# Substitutions in a nanobody designed against a Xanthomonas CysQ family protein

Target, a 3'(2'),5'-bisphosphate nucleotidase sequence from the CysQ family: HAAWEQRQYWTSYWLVDPLDGTREFVKRNGEFSVNIALIHMGAPVLGVVQAPVDGRVWYAARGENAFRRDGDRDEMLHTRTPAATPLRVAASRSHRDARTAAALERMGEIDVVAQGSSLKFCRIAEGDLDVYPRFGPTSEWDTAAGQCVLHAAGGVLLAGASGKPFRYNRRDTLLNGDFIALGDPNLPWRDWLA

Starting nanobody, 120 residues: QVQLQESGGGLVQAGGSLRLSCAASGSTSGIFSMGWYRQAPGKEREFVAGILTIGIPYYADSVKGRFTISRDNDTVYLQMNSLKPEDTAVYYCAATEFSGGSPFIPPAYWGQGTQVTVSS

This is the structural model for those sequences.
Amino acid sequence: HAAWEQRQYWTSYWLVDPLDGTREFVKRNGEFSVNIALIHMGAPVLGVVQAPVDGRVWYAARGENAFRRDGDRDEMLHTRTPAATPLRVAASRSHRDARTAAALERMGEIDVVAQGSSLKFCRIAEGDLDVYPRFGPTSEWDTAAGQCVLHAAGGVLLAGASGKPFRYNRRDTLLNGDFIALGDPNLPWRDWLA
Amino acid sequence: QVQLQESGGGLVQAGGSLRLSCAASGSTSGIFSMGWYRQAPGKEREFVAGILTIGIPYYADSVKGRFTISRDNDTVYLQMNSLKPEDTAVYYCAATEFSGGSPFIPPAYWGQGTQVTVSS
Repeated sequence: HAAWEQRQYWTSYWLVDPLDGTREFVKRNGEFSVNIALIHMGAPVLGVVQAPVDGRVWYAARGENAFRRDGDRDEMLHTRTPAATPLRVAASRSHRDARTAAALERMGEIDVVAQGSSLKFCRIAEGDLDVYPRFGPTSEWDTAAGQCVLHAAGGVLLAGASGKPFRYNRRDTLLNGDFIALGDPNLPWRDWLA
Repeated sequence: QVQLQESGGGLVQAGGSLRLSCAASGSTSGIFSMGWYRQAPGKEREFVAGILTIGIPYYADSVKGRFTISRDNDTVYLQMNSLKPEDTAVYYCAATEFSGGSPFIPPAYWGQGTQVTVSS
């Protein structure tokens, strides 16, 4: 990857998963995605998530609506706001760490939905899911495009430590800390991550 | 290999319009974005506008509302309205393709440039 000394001065650049477009995944399922983000001044200003297997595309430019393209038809996206119980939460059904389990218990009445990859952000943007808590590191390219789409649809992706959206290429590391993605920004997420 | 051919530059009075074209040829299947950069004398090259292969446009703040980018197959058009002397520059077409091994993707291909001159 480009060294921090060089990249810290970039104002605009494309951010993509480095595994995309170079070779096939070792293991295939219908849950992987292609993530493309244009970053300007540390924030995603354009985000695109593509499900290559079936060709669906979720996209947004900052300050504009979010859309899903399915074939030749674009549909405007909105999160489920206000959220309703049971909350639909993206999490693993089988290999769940202790922090995730504790957060889920604090949410009250929930339906847990298994979903891989950045498609979790897209499903929240569609109003199909409400919450995605993530403990542990992710790469900036795993979140930037989804953040852009989710925000444009009325949701938020918030860093657990700061309660603010992630910013990009602002440190020498490309790893994000914990986060929570929400369709309804008014949910009491701080109580869940305590 | 991808070749990019610009056309449509020229001299125009302030407030006028120009339309730039960029035709891509060669092995274009890996390109995900095409767009325009410009470079004025004594300044660094700067982004102007781009469009994804799926038809989504994006713009620099300095040209929003005045410039419109569009795509027809492997040809990209930049409609430049309400031109100002500050828009005077060489305009370069650029194409960006997926490049394995790095999360940071610069444009891979550049045209030779077309001069746009806006007189006051």

The site centers on the target strand from Ser12 to Val16. Trp14 and Val16 join Ile36, Leu38 and Leu46 in a hydrophobic sheet surface, while Trp10, Tyr13, Leu15 and Leu174 form an adjacent pocket. In the starting design, the binder's CDR3 pairs with the strand and places Phe104 in the pocket, while CDR1 and CDR2 cover the sheet.

All structures and binding outcomes here come from computation, and none has been measured. Numbering is sequential along each chain and follows no antibody scheme. Substituted residues belong to the binder, and the residues they contact belong to the target. The starting design is the first running best.

## G55T and I105T

Gly55 in CDR2 has no steady contact, while Ile105 in CDR3 forms a backbone hydrogen bond with Trp14 and packs against Val16. Predicted binding is much weaker, and no reliable pose emerges. Threonine may offer Val16 too little hydrophobic surface, or restrict the backbone at 55.

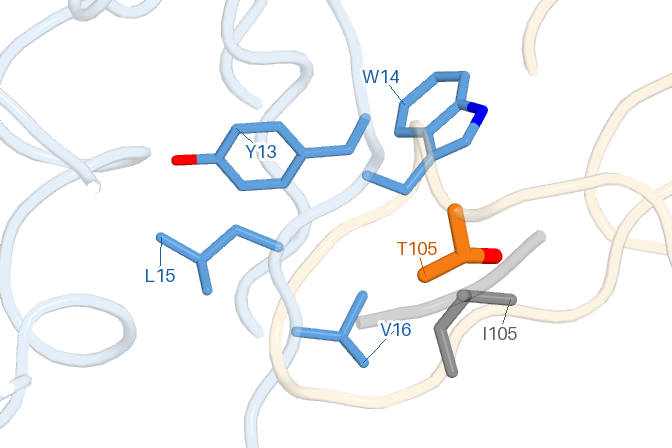
I105T overlaid on the earlier pose near target Trp14 and Val16, with the old side chain gray, the new one orange and target residues blue. Only one of the repeated predictions is pictured each time, with dashes for its possible hydrogen bonds; a bond that most other predictions lack is treated as absent in the text.

## Y58L and I105L

Tyr58 rests against Trp14, Leu38 and Leu46, and Ile105 against Val16. The candidate comes out far behind in the prediction. In a shifted pose, Leu105 retains the isoleucine's contacts, but Leu58 exchanges Trp14 for Val45. Losing the aromatic contact with Trp14 is a plausible cost.

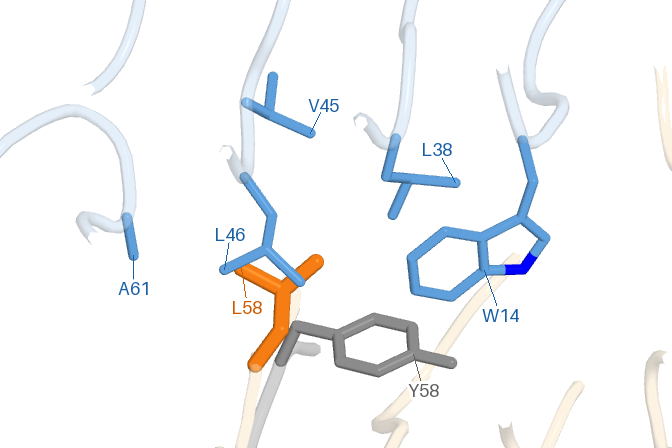
Y58L with target Trp14, Leu38, Val45 and Leu46.

## S99T and G101F

Ser99 has no consistent partner, and Gly101 makes a backbone hydrogen bond with Pro18. The predicted effect is strongly negative. The model cannot place the binder with confidence, so the cause is unclear, although two larger side chains may crowd this stretch of CDR3.

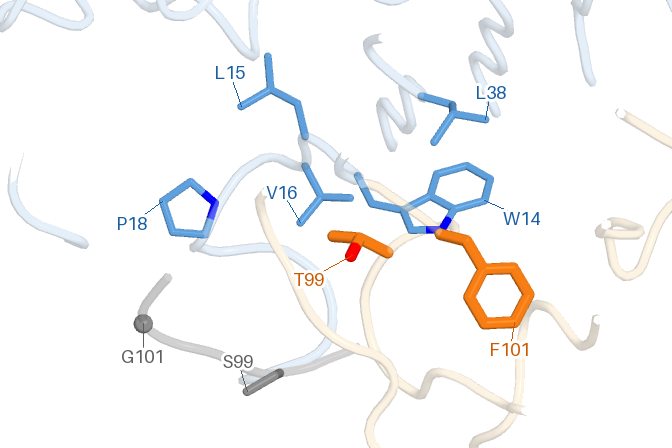
S99T and G101F overlaid on the earlier pose near target Trp14, Val16 and Pro18.

## L52R and F98W

Leu52 packs against Trp14 and Leu46, and Phe98 against Ile36. The modelled interaction gets much weaker, with no dependable pose. Arginine probably brings a charge onto a hydrophobic surface, and the larger tryptophan may also fit poorly.

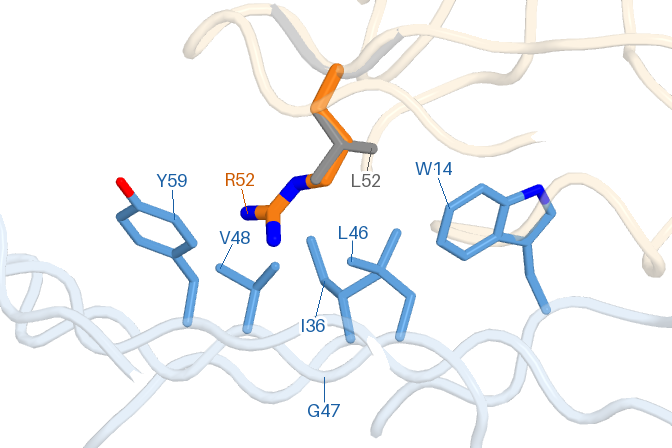
L52R overlaid on the earlier pose near target Trp14, Ile36 and Leu46.

## I56D and P103R

Ile56 touches Tyr59. Pro103 lies against His1, Pro18 and Trp141 and forms a backbone hydrogen bond with Val16. This pair falls far behind in the prediction and yields no trustworthy complex. Both substitutions replace nonpolar packing with a charge, which is likely costly to bury.

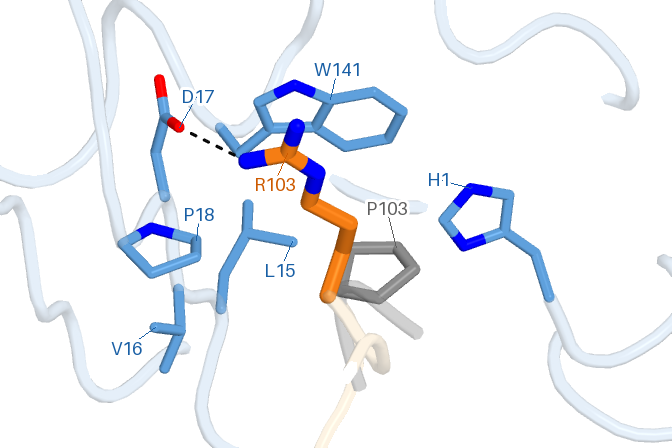
P103R with target His1, Val16, Pro18 and Trp141.

## F98Y, S102T and I105P

Phe98 contacts Ile36, Ser102 only grazes His1, Val16 and Pro18, and Ile105 pairs with the Trp14 backbone. Predicted binding is stronger, and this candidate becomes the running best.

The pose shifts. Tyr98 meets Val16 and Thr22, and Pro105 rests on Trp10. Thr102 hydrogen bonds to His1 and the Val16 backbone while packing against Val16, Pro18 and Trp141. CDR3 has slid by one residue, so binder Pro103 occupies the pocket and binder Phe104 pairs with Trp14. Proline lacks a backbone NH and may encourage this slide, but no substitution is tested alone.

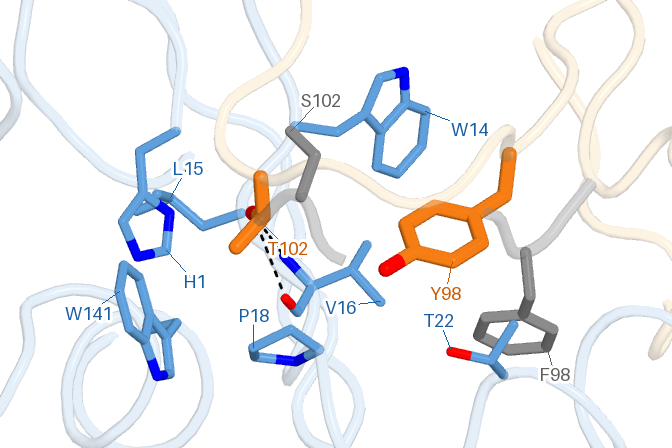
S102T and F98Y with target His1, Val16, Pro18, Thr22 and Trp141.

## I54A and T102S

Ile54, whose backbone bonds to Arg69 in the starting design, shrinks along with Thr102, which sits among His1, Val16, Pro18 and Trp141. The predicted effect is negative. Ala54 only brushes Arg69. Ser102 keeps the Val16 hydrogen bond and packs against Leu15 and Trp141, but loses His1 and Pro18. Either smaller side chain could loosen the fit.

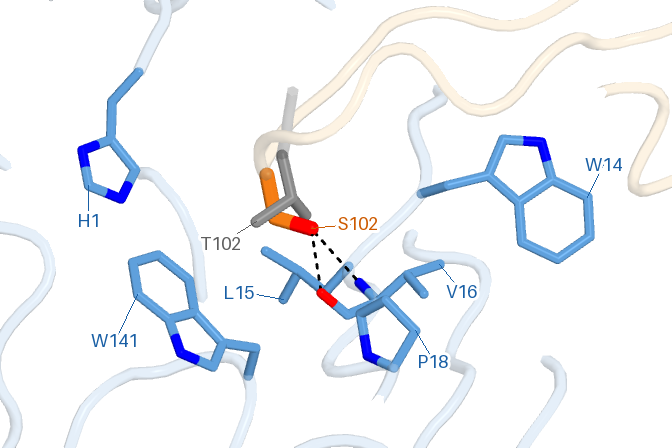
T102S with target His1, Leu15, Val16, Pro18 and Trp141.

## T102I and F104Y

Thr102 bonds to His1 and Val16, while Phe104 pairs with Trp14 and packs against it and Val16. Binding is predicted to be much weaker. The pose moves, returning Tyr104 to the pocket and leaving Ile102 with only a glancing contact at Pro18. Isoleucine lacks threonine's hydroxyl, and the lost hydrogen bonding may contribute.

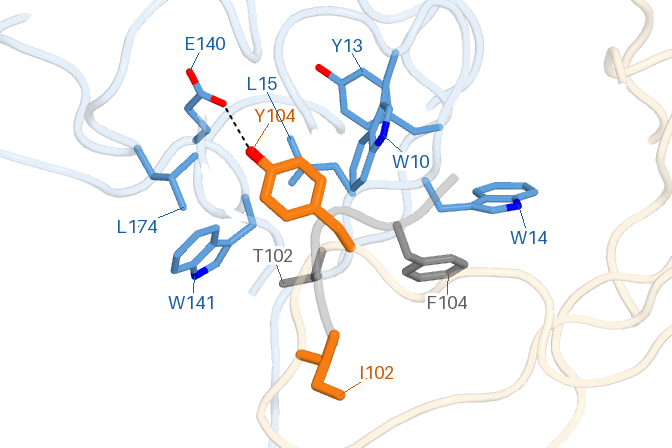
F104Y and T102I with target Trp10, Tyr13, Leu15 and Leu174.

## I56Q, P103V and P105E

Ile56 packs against Val48 and Tyr59, Pro103 fills the pocket, and Pro105 touches Trp10. The modelled interaction gets far weaker, and the binder's placement is uncertain. Two nonpolar contacts become polar and two prolines disappear, so both packing and loop rigidity may suffer.

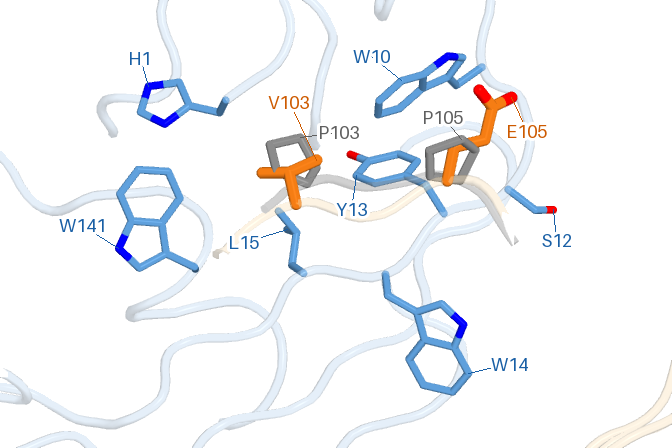
P103V and P105E with target Trp10, Tyr13, Leu15 and Trp141.

## Y98F and G101I

Tyr98 contacts Val16 and Thr22, whereas Gly101 now has no steady partner. The candidate comes out ahead in the prediction and is carried forward as the running best.

Phe98 packs against Trp14 and Val16, and Ile101 enters the pocket, touching His1, Trp10, Tyr13, Leu15, Trp141 and Leu174. CDR3 shifts again, so the binder's Gly100, Thr102 and Phe104 form backbone hydrogen bonds with Val16, Trp14 and Ser12, respectively. A branched hydrophobic anchor and longer strand pairing plausibly explain the gain, although Y98F may share in it.

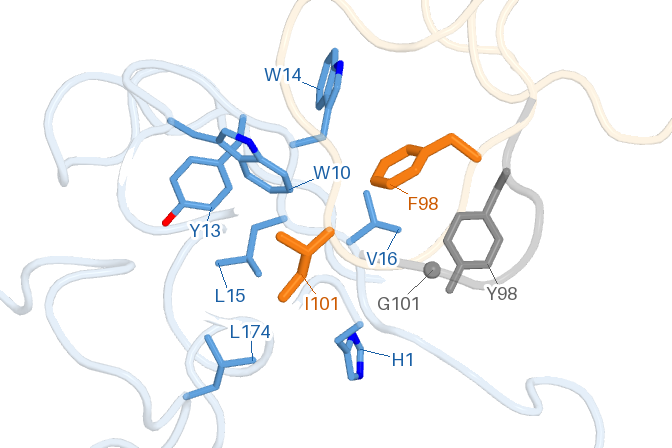
G101I and Y98F, with the old binder overlaid on the new pose, near target Trp10, Tyr13, Trp14 and Leu15.

## T102S and P103S

Thr102 now pairs with and packs against Trp14, and Pro103 rests on Trp10. The predicted effect is strongly negative, with no credible pose. Serine offers less nonpolar surface to both tryptophans and probably leaves the loop more flexible.

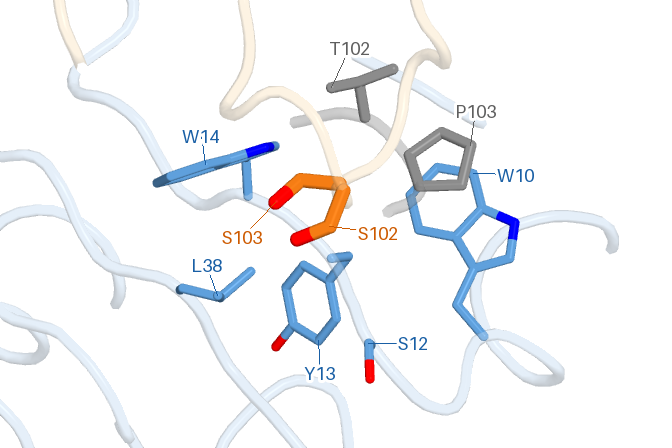
P103S and T102S overlaid on the earlier pose near target Trp10 and Trp14.

## F32L, G100P and F104I

Phe32 in CDR1 covers Trp14, Val16 and Ile36, and Gly100 pairs with Val16. Phe104 bonds to the Ser12 backbone and packs against Ser12, Tyr13, Trp14 and Leu38. Predicted binding is weaker. In the altered pose, Leu32 retains only Trp14, Pro100 has no steady contact, and Ile104 pairs with Trp14 instead. Proline's missing NH may disrupt the strand pairing.

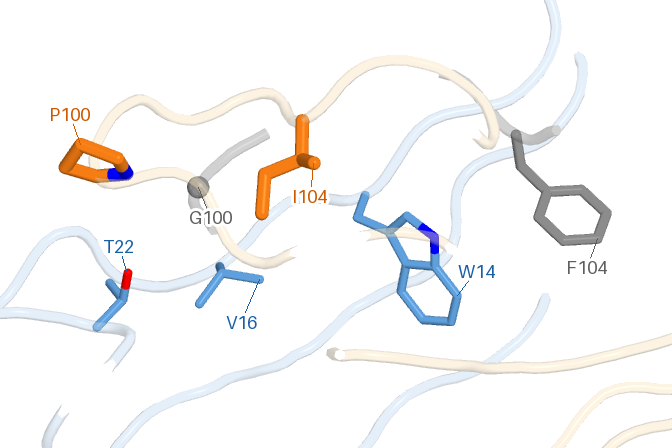
F104I and G100P, with the old binder overlaid on the new pose, near target Trp14, Val16 and Thr22.

## G55A and T102E

The Gly55 backbone now bonds to Arg69, and Thr102 lies against Trp14. This candidate lands far behind in the prediction. Both positions keep their backbone hydrogen bonds, but Glu102 no longer packs against Trp14. A carboxylate may suit that surface poorly, though the small change in contacts does not fully explain so large a drop.

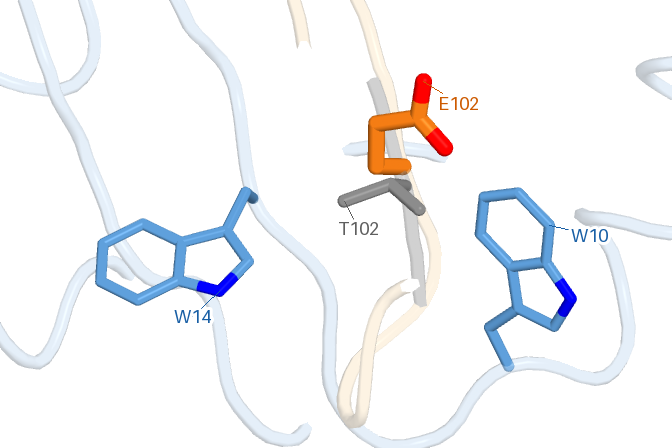
T102E with target Trp10 and Trp14.

## L52Y and S99R

Leu52 packs against Trp14 and Ile36, and Ser99 lightly touches Pro18. The modelled interaction gets weaker. Tyr52 hydrogen bonds to Trp14 but loses Ile36. Arg99 gains a salt bridge with Asp17, a hydrogen bond to the Leu19 backbone, and packing against Pro18 and Trp141. However, the pose shifts, and CDR2 loses contacts with Val48, Val57 and Arg69, which may outweigh these additions.

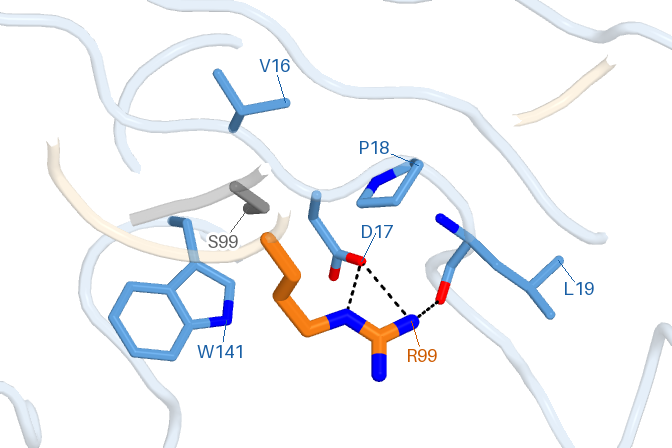
S99R, with the old binder overlaid on the new pose, near target Asp17, Pro18, Leu19 and Trp141.

## S99G, T102S and F104L

Ser99 grazes Pro18, Thr102 packs against Trp14, and Phe104 spans Ser12 to Trp14 and Leu38. Predicted binding is much weaker. The backbone bonds at 102 and 104 survive, but Gly99 has no steady contact, Ser102 stops packing against Trp14, and Leu104 loses Tyr13. CDR2 also loses contacts. Strand pairing alone appears insufficient when the side chains shrink.

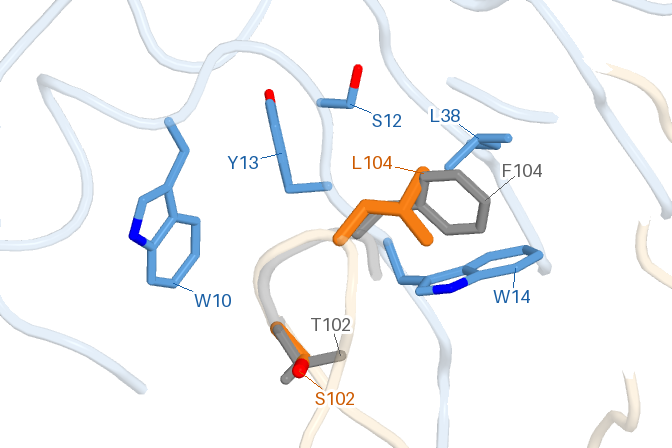
F104L and T102S with target Ser12, Tyr13, Trp14 and Leu38.

## F32M and I54V

Phe32 covers Trp14, Val16 and Ile36, and Ile54 touches Val48. The predicted effect is positive, making this the running best. Met32 keeps all three partners, Val54 only skims Val48 and Gln50, and binder Leu52 gains Val48. Flexible methionine may fit the sheet more comfortably, but the contacts offer no clear explanation.

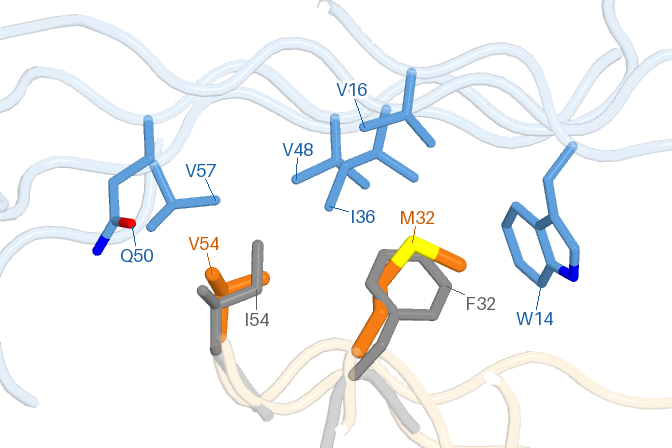
F32M and I54V with target Trp14, Val16, Ile36, Val48 and Gln50.

## G100A and F104H

Gly100 pairs with Val16, while Phe104 pairs with Ser12 and packs against Tyr13, Trp14 and Leu38. The modelled interaction gets much weaker, and no reliable pose is found. Alanine may hinder a conformation open to glycine, and histidine may be too polar for this surface.

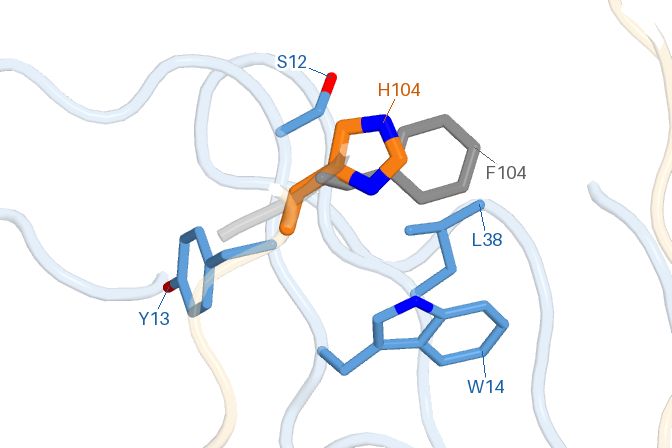
F104H with target Ser12, Tyr13, Trp14 and Leu38.

## The resulting design and what the target favors

The best design overall is the F32M and I54V candidate: QVQLQESGGGLVQAGGSLRLSCAASGSTSGIMSMGWYRQAPGKEREFVAGILTVGIPYYADSVKGRFTISRDNDTVYLQMNSLKPEDTAVYYCAATEFSGITPFPPPAYWGQGTQVTVSS

It carries F32M, I54V, G101I, S102T and I105P, with position 98 restored to phenylalanine. Its predicted binding is much stronger than that of the starting design, and its interface is modelled with confidence.

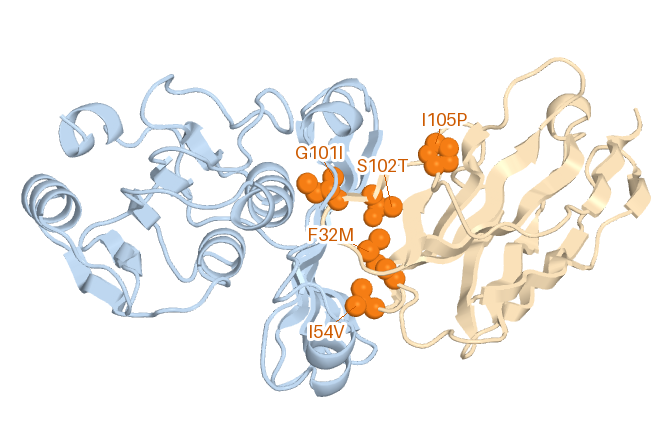
The final complex, with the target pale blue, the binder pale orange and side chains that differ from the start as orange spheres.

The predictions favor a CDR3 that pairs with the target's Val16, Trp14 and Ser12 through binder positions 100, 102 and 104. Glycine is favored at 100 and a hydrophobic anchor, isoleucine, at 101 in the pocket. Threonine at 102, proline at 103 and phenylalanine at 104 complete the strand, with proline following at 105.

On the sheet, the predictions favor largely nonpolar side chains. The binder's Met32, Leu52 and Tyr58 surround target Trp14, and binder Ile56 covers target Val48, Val57 and Tyr59. At the edges, the binder's Phe98 touches target Val26, its Gly55 backbone bonds to target Arg69, and its framework Lys64 forms a salt bridge with target Glu64.

The predictions disfavor charges at hydrophobic contacts, smaller side chains at 102 and 104, and new polar contacts that come at the expense of CDR2 packing. Because every candidate combines substitutions, these preferences for individual positions remain inferences.